# Shaping a nanobody against ribonuclease H

A tryptophan on a helix of Eubacterium ribonuclease H offered its broad aromatic ring to the nanobody studied here. Tyrosines, a loop proline and the face of several strands filled out the site.

Target sequence: MMEVSLYIDVSGKRIKPGKASFCYVLEYISPAGNTYTKSEIGCMEASGNRLVLSAVIRALRHLKPGCCVTIYTDLHYLESALMLGWLQEWKTDGWTRSDGKEIKNRDLWEQIEQQTKIHNLQVKYTCKSPYTAWMQNEMKNADLEIGQYKELKGQ

Starting nanobody: QLQLVESGGGLVQAGGSLRLSCTASGSTYVMGWFRQGPGKEREFVASISWSGLPIYYADSVKGRFTISRDNAKNTLYLQMNSLKSEDTAVYYCAAAVPGRPYSRKWHWGKGTRVTVSS

Modelled complex:
Amino acid sequence: MMEVSLYIDVSGKRIKPGKASFCYVLEYISPAGNTYTKSEIGCMEASGNRLVLSAVIRALRHLKPGCCVTIYTDLHYLESALMLGWLQEWKTDGWTRSDGKEIKNRDLWEQIEQQTKIHNLQVKYTCKSPYTAWMQNEMKNADLEIGQYKELKGQ
Amino acid sequence: QLQLVESGGGLVQAGGSLRLSCTASGSTYVMGWFRQGPGKEREFVASISWSGLPIYYADSVKGRFTISRDNAKNTLYLQMNSLKSEDTAVYYCAAAVPGRPYSRKWHWGKGTRVTVSS
Repeated sequence: MMEVSLYIDVSGKRIKPGKASFCYVLEYISPAGNTYTKSEIGCMEASGNRLVLSAVIRALRHLKPGCCVTIYTDLHYLESALMLGWLQEWKTDGWTRSDGKEIKNRDLWEQIEQQTKIHNLQVKYTCKSPYTAWMQNEMKNADLEIGQYKELKGQ
Repeated sequence: QLQLVESGGGLVQAGGSLRLSCTASGSTYVMGWFRQGPGKEREFVASISWSGLPIYYADSVKGRFTISRDNAKNTLYLQMNSLKSEDTAVYYCAAAVPGRPYSRKWHWGKGTRVTVSS
């Protein structure tokens, strides 16, 4: 099973939607020591939660089935949903909150739930990863409009 | 400059154990062990990322060797059990520093010699 690291950061963590960006670094290091990396910035009108969830979905689409993915993020919302069983409870309860209303971001959580059938997903909460400084700088300099995406290439 | 200093090598009988250590002079991202046997190319042994995961082992050492790290001491370990004569090699510590994706560069120690007599 292929071990993959997914590093995520965002330019802003607003509760209400606004113009902001996500960045991810998807990284596989083979047992032979070879490194394969994919990174992208996306600009959206979104809450901080939706930025992170969108980054996860876009990154995971690049993977062949059957990966073990460790997601590094400072979003407790994602950590709780995937590590504390909330996602499975939501699915079992028909994507409904205790007050009878639909869970927020259901559209994105359904896509993430489909990914849990393909990959083993783990989340590790972190405020600072090896790529945090680089991702923040790239988002700052990207100058994207809402709806634009930029694949990043290293030197 | 990142410096890596290995220790713990020596002569050991087949079936025995050794523990290798590697101390880094600064912050590291991925760290790993490689080895080069007589007349062979350098080969991967094990690696561990900054958070303690993921961990990789070469098939030839899986189940016998255990990699670990202590970030407070900037130290990488390799516990080698059930040693075989084919484990005889110079063992090198390797580390990547935090930074940019796409151009990860290994920094190398000078190595520590392990000889397994049969």

Each candidate was made from the best sequence so far, called the working design, and compared with it. All edits were to the nanobody. The structures and binding effects described here were inferred by computation, not observed in experiments.

## 1. P101M

Methionine replaced P101, which nestled against target V25, T37, Y131 and W134. The calculation disfavored this candidate. No reliable binding pose emerged, but a long, flexible chain may have been a poor substitute for proline's compact, loop-stiffening ring.

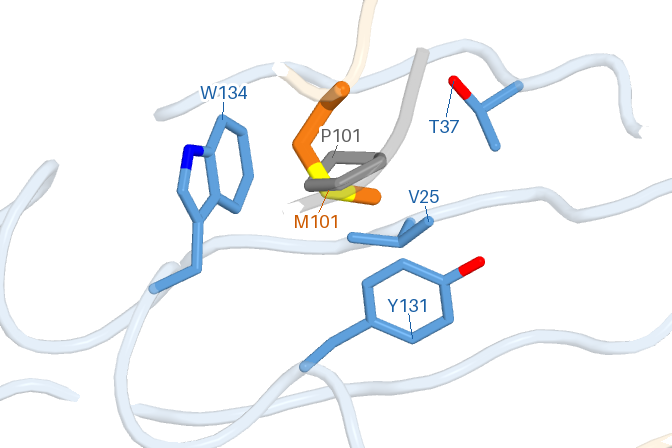
P101M beside target V25, T37, Y131 and W134, with the old side chain gray, the new one orange and target residues blue. In every panel, a dashed line is a polar contact in that particular model; only those that persist from model to model count as bonds in the text.

## 2. P98I

P98, which rested on target P130, became isoleucine. The candidate scored below the working design. Its placement was uncertain, so contacts offered no explanation; losing proline's backbone restraint was one possibility.

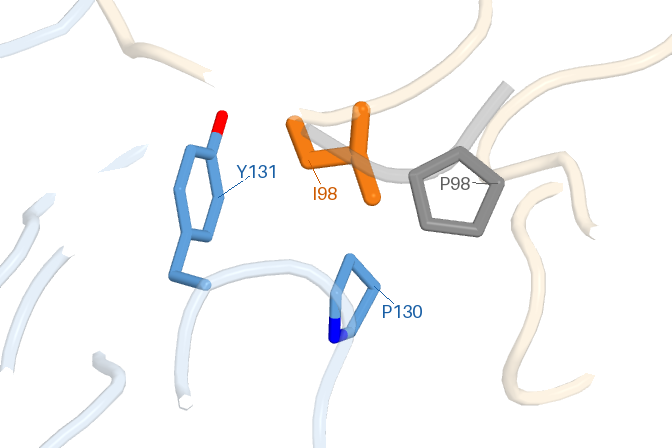
P98I with target P130 and Y131.

## 3. V30L and Y102G

V30, which grazed target I29, became leucine. Glycine replaced Y102, which lay against target T37, S39, W134 and L152 through G154, hydrogen bonding to the backbone of S39 and L152. The pair was favored by the calculation and carried forward.

L30 packed against target I29, as did nanobody P54, while G102 only skimmed the surface. Nanobody Y29 lost some packing, and R104 lost its hydrogen bond to target T35. Leucine's reach or glycine's flexibility may have helped, but the two effects could not be separated.

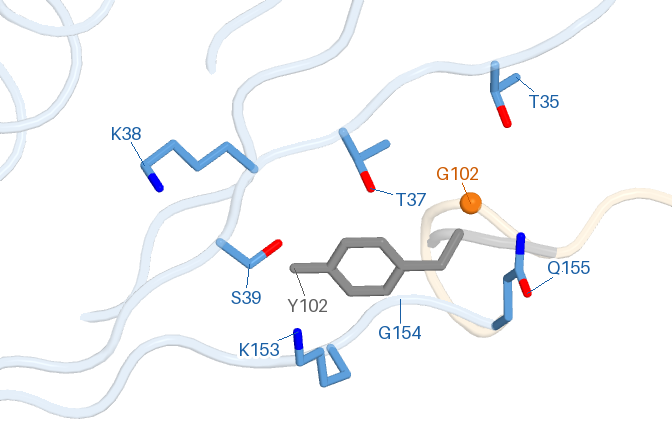
Y102G with target T35, T37, S39 and K153 through Q155.

## 4. Y56V

Valine replaced Y56, which contacted target I29, S30 and P31 and hydrogen bonded to the I29 backbone. The edit was predicted to stabilize the complex and was kept.

V56 retained only the packing against I29. Nanobody F44 gained contact with target A32 and G33, and nanobody Y29 formed a hydrogen bond to target Y131. The smaller side chain perhaps let neighboring surfaces settle together.

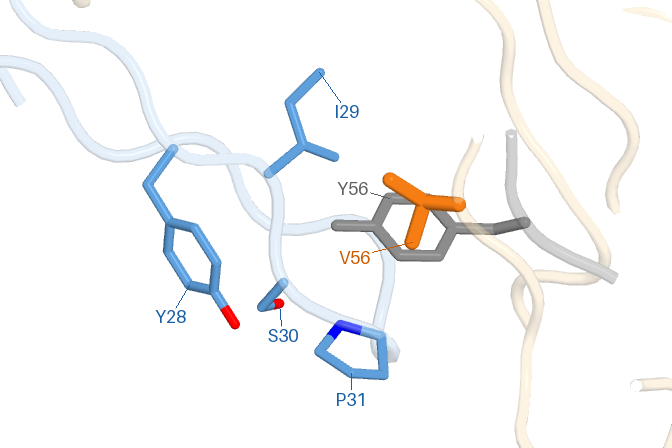
Y56V with target Y28, I29, S30 and P31.

## 5. P101F

P101, still seated among target V25, T37, Y131 and W134, became phenylalanine. This candidate scored far below the working design and could not be placed reliably. As with methionine, extra bulk and lost rigidity were plausible causes.

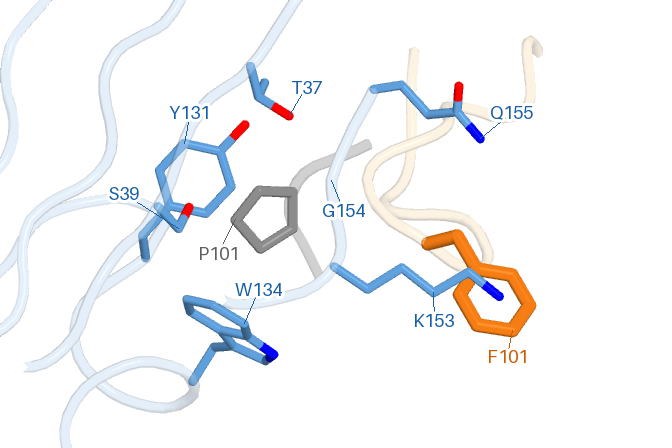
P101F laid onto the working design's pose, near target T37, S39, Y131 and W134.

## 6. Y29F

This edit removed the hydroxyl of Y29, a residue that hydrogen bonded to target E27 and Y131 and leaned on P130. It was predicted to destabilize the complex. F29 packed against target P130 and Y131, which apparently did not make up for the missing hydrogen bonds.

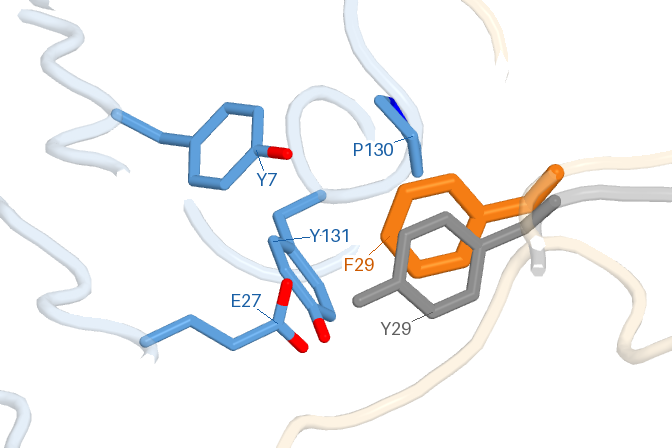
Y29F with target Y7, E27, P130 and Y131.

## 7. W50K and G102S

Lysine replaced W50, which hydrogen bonded to target Y7 and packed against Y7, Y72, T126, S129 and P130. Serine replaced G102, which brushed target T37 and Q155. The calculation strongly disfavored the pair, and no dependable pose resulted. Losing the large ring was a likely cause, though serine may have contributed.

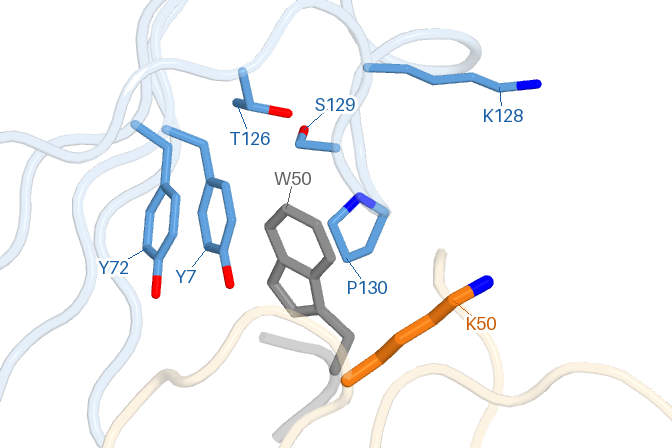
W50K laid onto the working design's pose, near target Y7, Y72, T126 and P130.

## 8. R100M

R100, which lay against target W134, became methionine. The candidate scored about level with the working design and was not adopted. M100 kept that contact and reached target G154, suggesting that arginine's long chain mattered more than its charge.

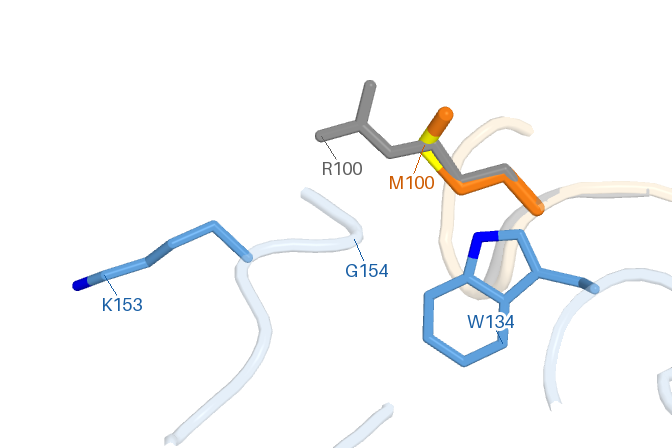
R100M with target W134, K153 and G154.

## 9. R100Y

The same arginine beside target W134 next became tyrosine. This edit was disfavored by the calculation. Y100 still met W134, and nanobody S51 gained a backbone hydrogen bond with target K124, so the contacts did not explain the result.

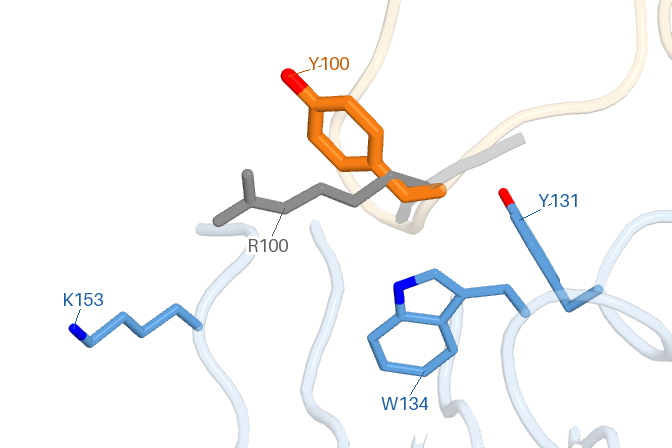
R100Y with target Y131, W134 and K153.

## 10. G99Y

Tyrosine replaced G99, which lightly touched target P130, Y131 and W134. The edit was predicted to destabilize the complex greatly.

Y99 only grazed target W134. Nanobody R100 gained contact with target Q155, but nanobody P98 came away from target P130. The bulky side chain probably distorted a loop shape that glycine allowed.

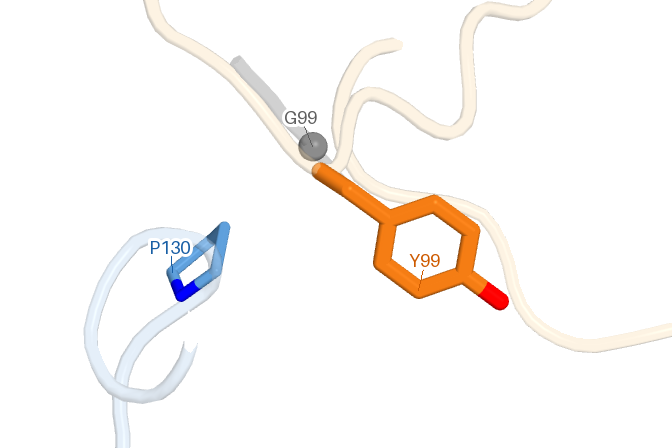
G99Y with target P130.

## 11. W50V

W50, spanning target Y7, Y72, T126, S129 and P130, became valine. The candidate scored below the working design. V50 made no consistent target contact, presumably because it was too short, and its side chain could not hydrogen bond to Y7.

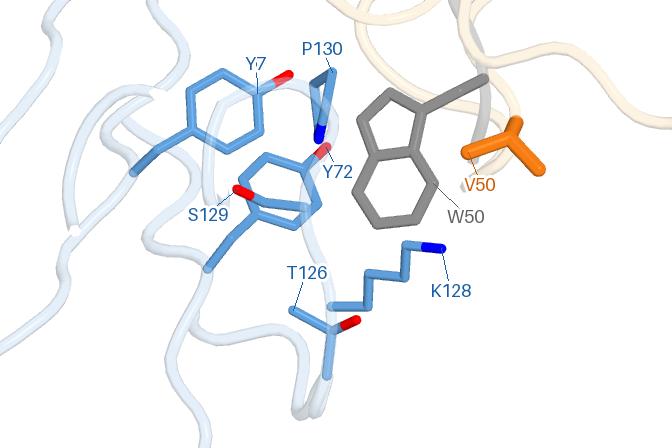
W50V with target Y7, Y72, T126 and P130.

## 12. P54N and R104G

P54, in faint contact with target E3, S5 and I29, became asparagine. R104, which touched and hydrogen bonded to target T35 in the working design, became glycine. Together they were strongly disfavored by the calculation. No trustworthy pose emerged; either edit might have loosened its loop, and neither could be singled out.

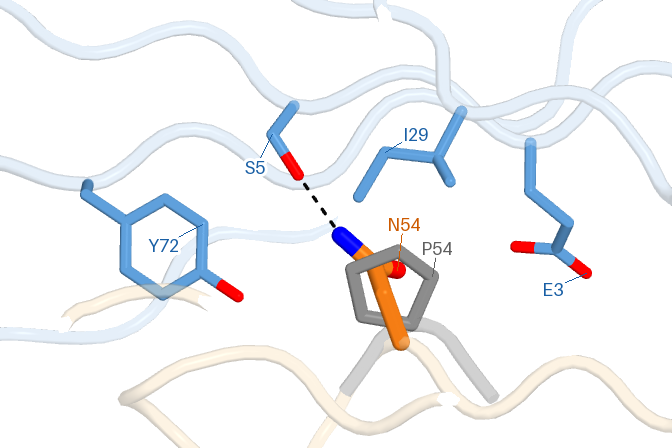
P54N with target E3, S5, I29 and Y72.

## 13. W50L

Leucine replaced W50 in its seat between target Y7, Y72 and the P130 loop. The result scored far below the working design.

L50 found no lasting target contact, and nanobody S51 lost its packing against target Y72, although nanobody G99 gained a backbone hydrogen bond with target P130. Hydrophobicity alone seemed unable to replace tryptophan's flat ring and hydrogen bond donor.

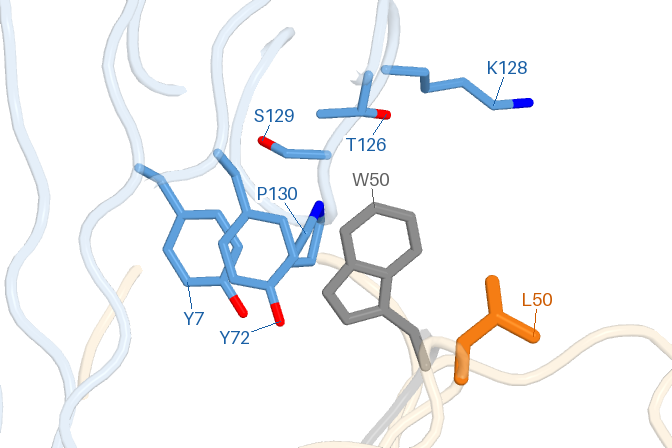
W50L with target Y7, Y72, T126 and P130.

## 14. R104N

Asparagine replaced R104, the packing and hydrogen bonding partner of target T35. The candidate scored above the working design and took its place.

N104 only brushed T35, and nanobody L53 lost a backbone hydrogen bond with target Y72. These contacts did not account for the gain. A short, neutral side chain may have avoided the cost of immobilizing arginine and partly shielding its charge from water.

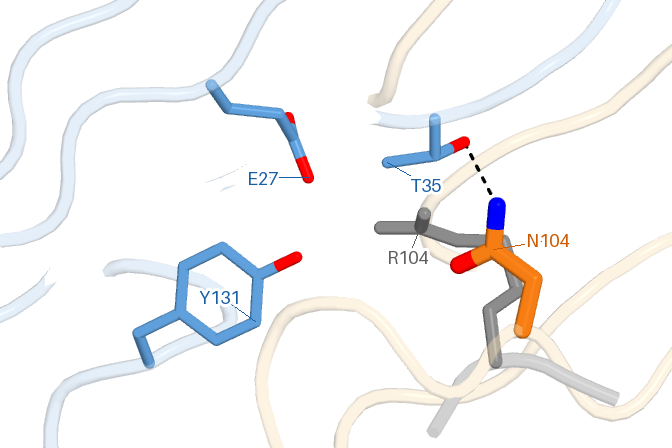
R104N with target E27, T35 and Y131.

## 15. W50R

W50, still bonded to target Y7 and lying across Y72 and the P130 loop, became arginine. A large destabilization of the complex was predicted.

R50 held no persistent target contact, though backbone hydrogen bonds returned between nanobody L53 and target Y72, and between nanobody G99 and target P130. Like the other replacements, arginine probably could not reproduce the aromatic ring's fit.

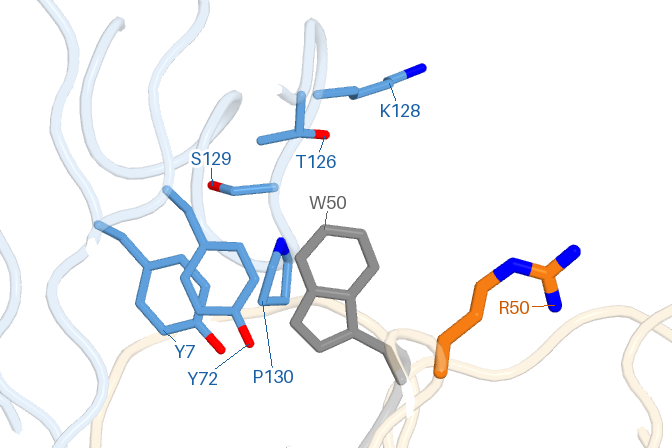
W50R with target Y7, Y72, T126 and P130.

## 16. P54A

Alanine replaced P54, which skimmed target E3, S5 and I29. The calculation strongly disfavored the edit.

A54 packed against target I29, but nanobody L30 lost that contact, and nanobody F44 parted from target P31 and A32. Proline may have held its loop in a shape that supported packing elsewhere.

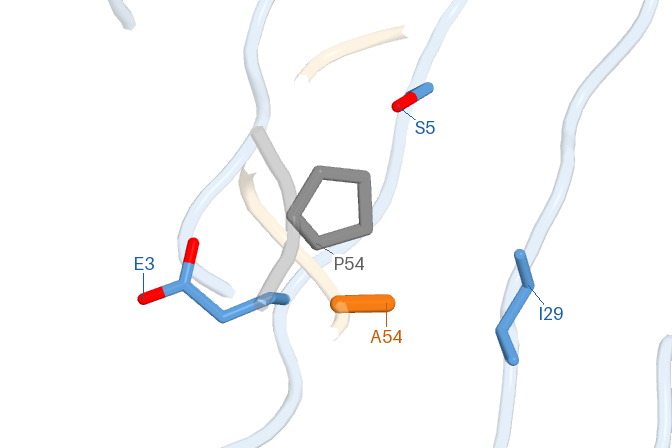
P54A with target E3, S5 and I29.

## What this target wants from a binder

The best design was candidate 14, carrying V30L, Y56V, Y102G and R104N. It scored far above the start, and its interface was predicted with confidence.

Final nanobody: QLQLVESGGGLVQAGGSLRLSCTASGSTYLMGWFRQGPGKEREFVASISWSGLPIVYADSVKGRFTISRDNAKNTLYLQMNSLKSEDTAVYYCAAAVPGRPGSNKWHWGKGTRVTVSS

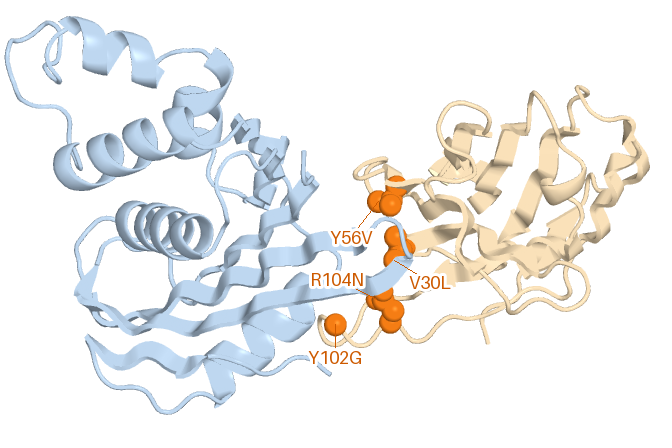
The final complex, with the target pale blue, the nanobody pale orange and side chains that differ from the start as orange spheres.

The predictions favored an interface built on tryptophan at nanobody position 50, against target Y7 and Y72, and compact proline at nanobody position 101, against target V25, T37, Y131 and W134. They also preferred the nanobody's Y29, with its hydroxyl available to target E27 and Y131. Nanobody P54, P98 and G99 were best retained, probably for loop shape, while position 100 accepted flexible arginine or methionine.

Around this core, the favored design placed aliphatic L30 and V56 against target I29 and carried small G102 and neutral N104, although L30 and G102 were only introduced together. The predictions argued against replacing the nanobody's W50 or these loop prolines, removing the Y29 hydroxyl, or putting aromatic bulk at positions 99 to 101.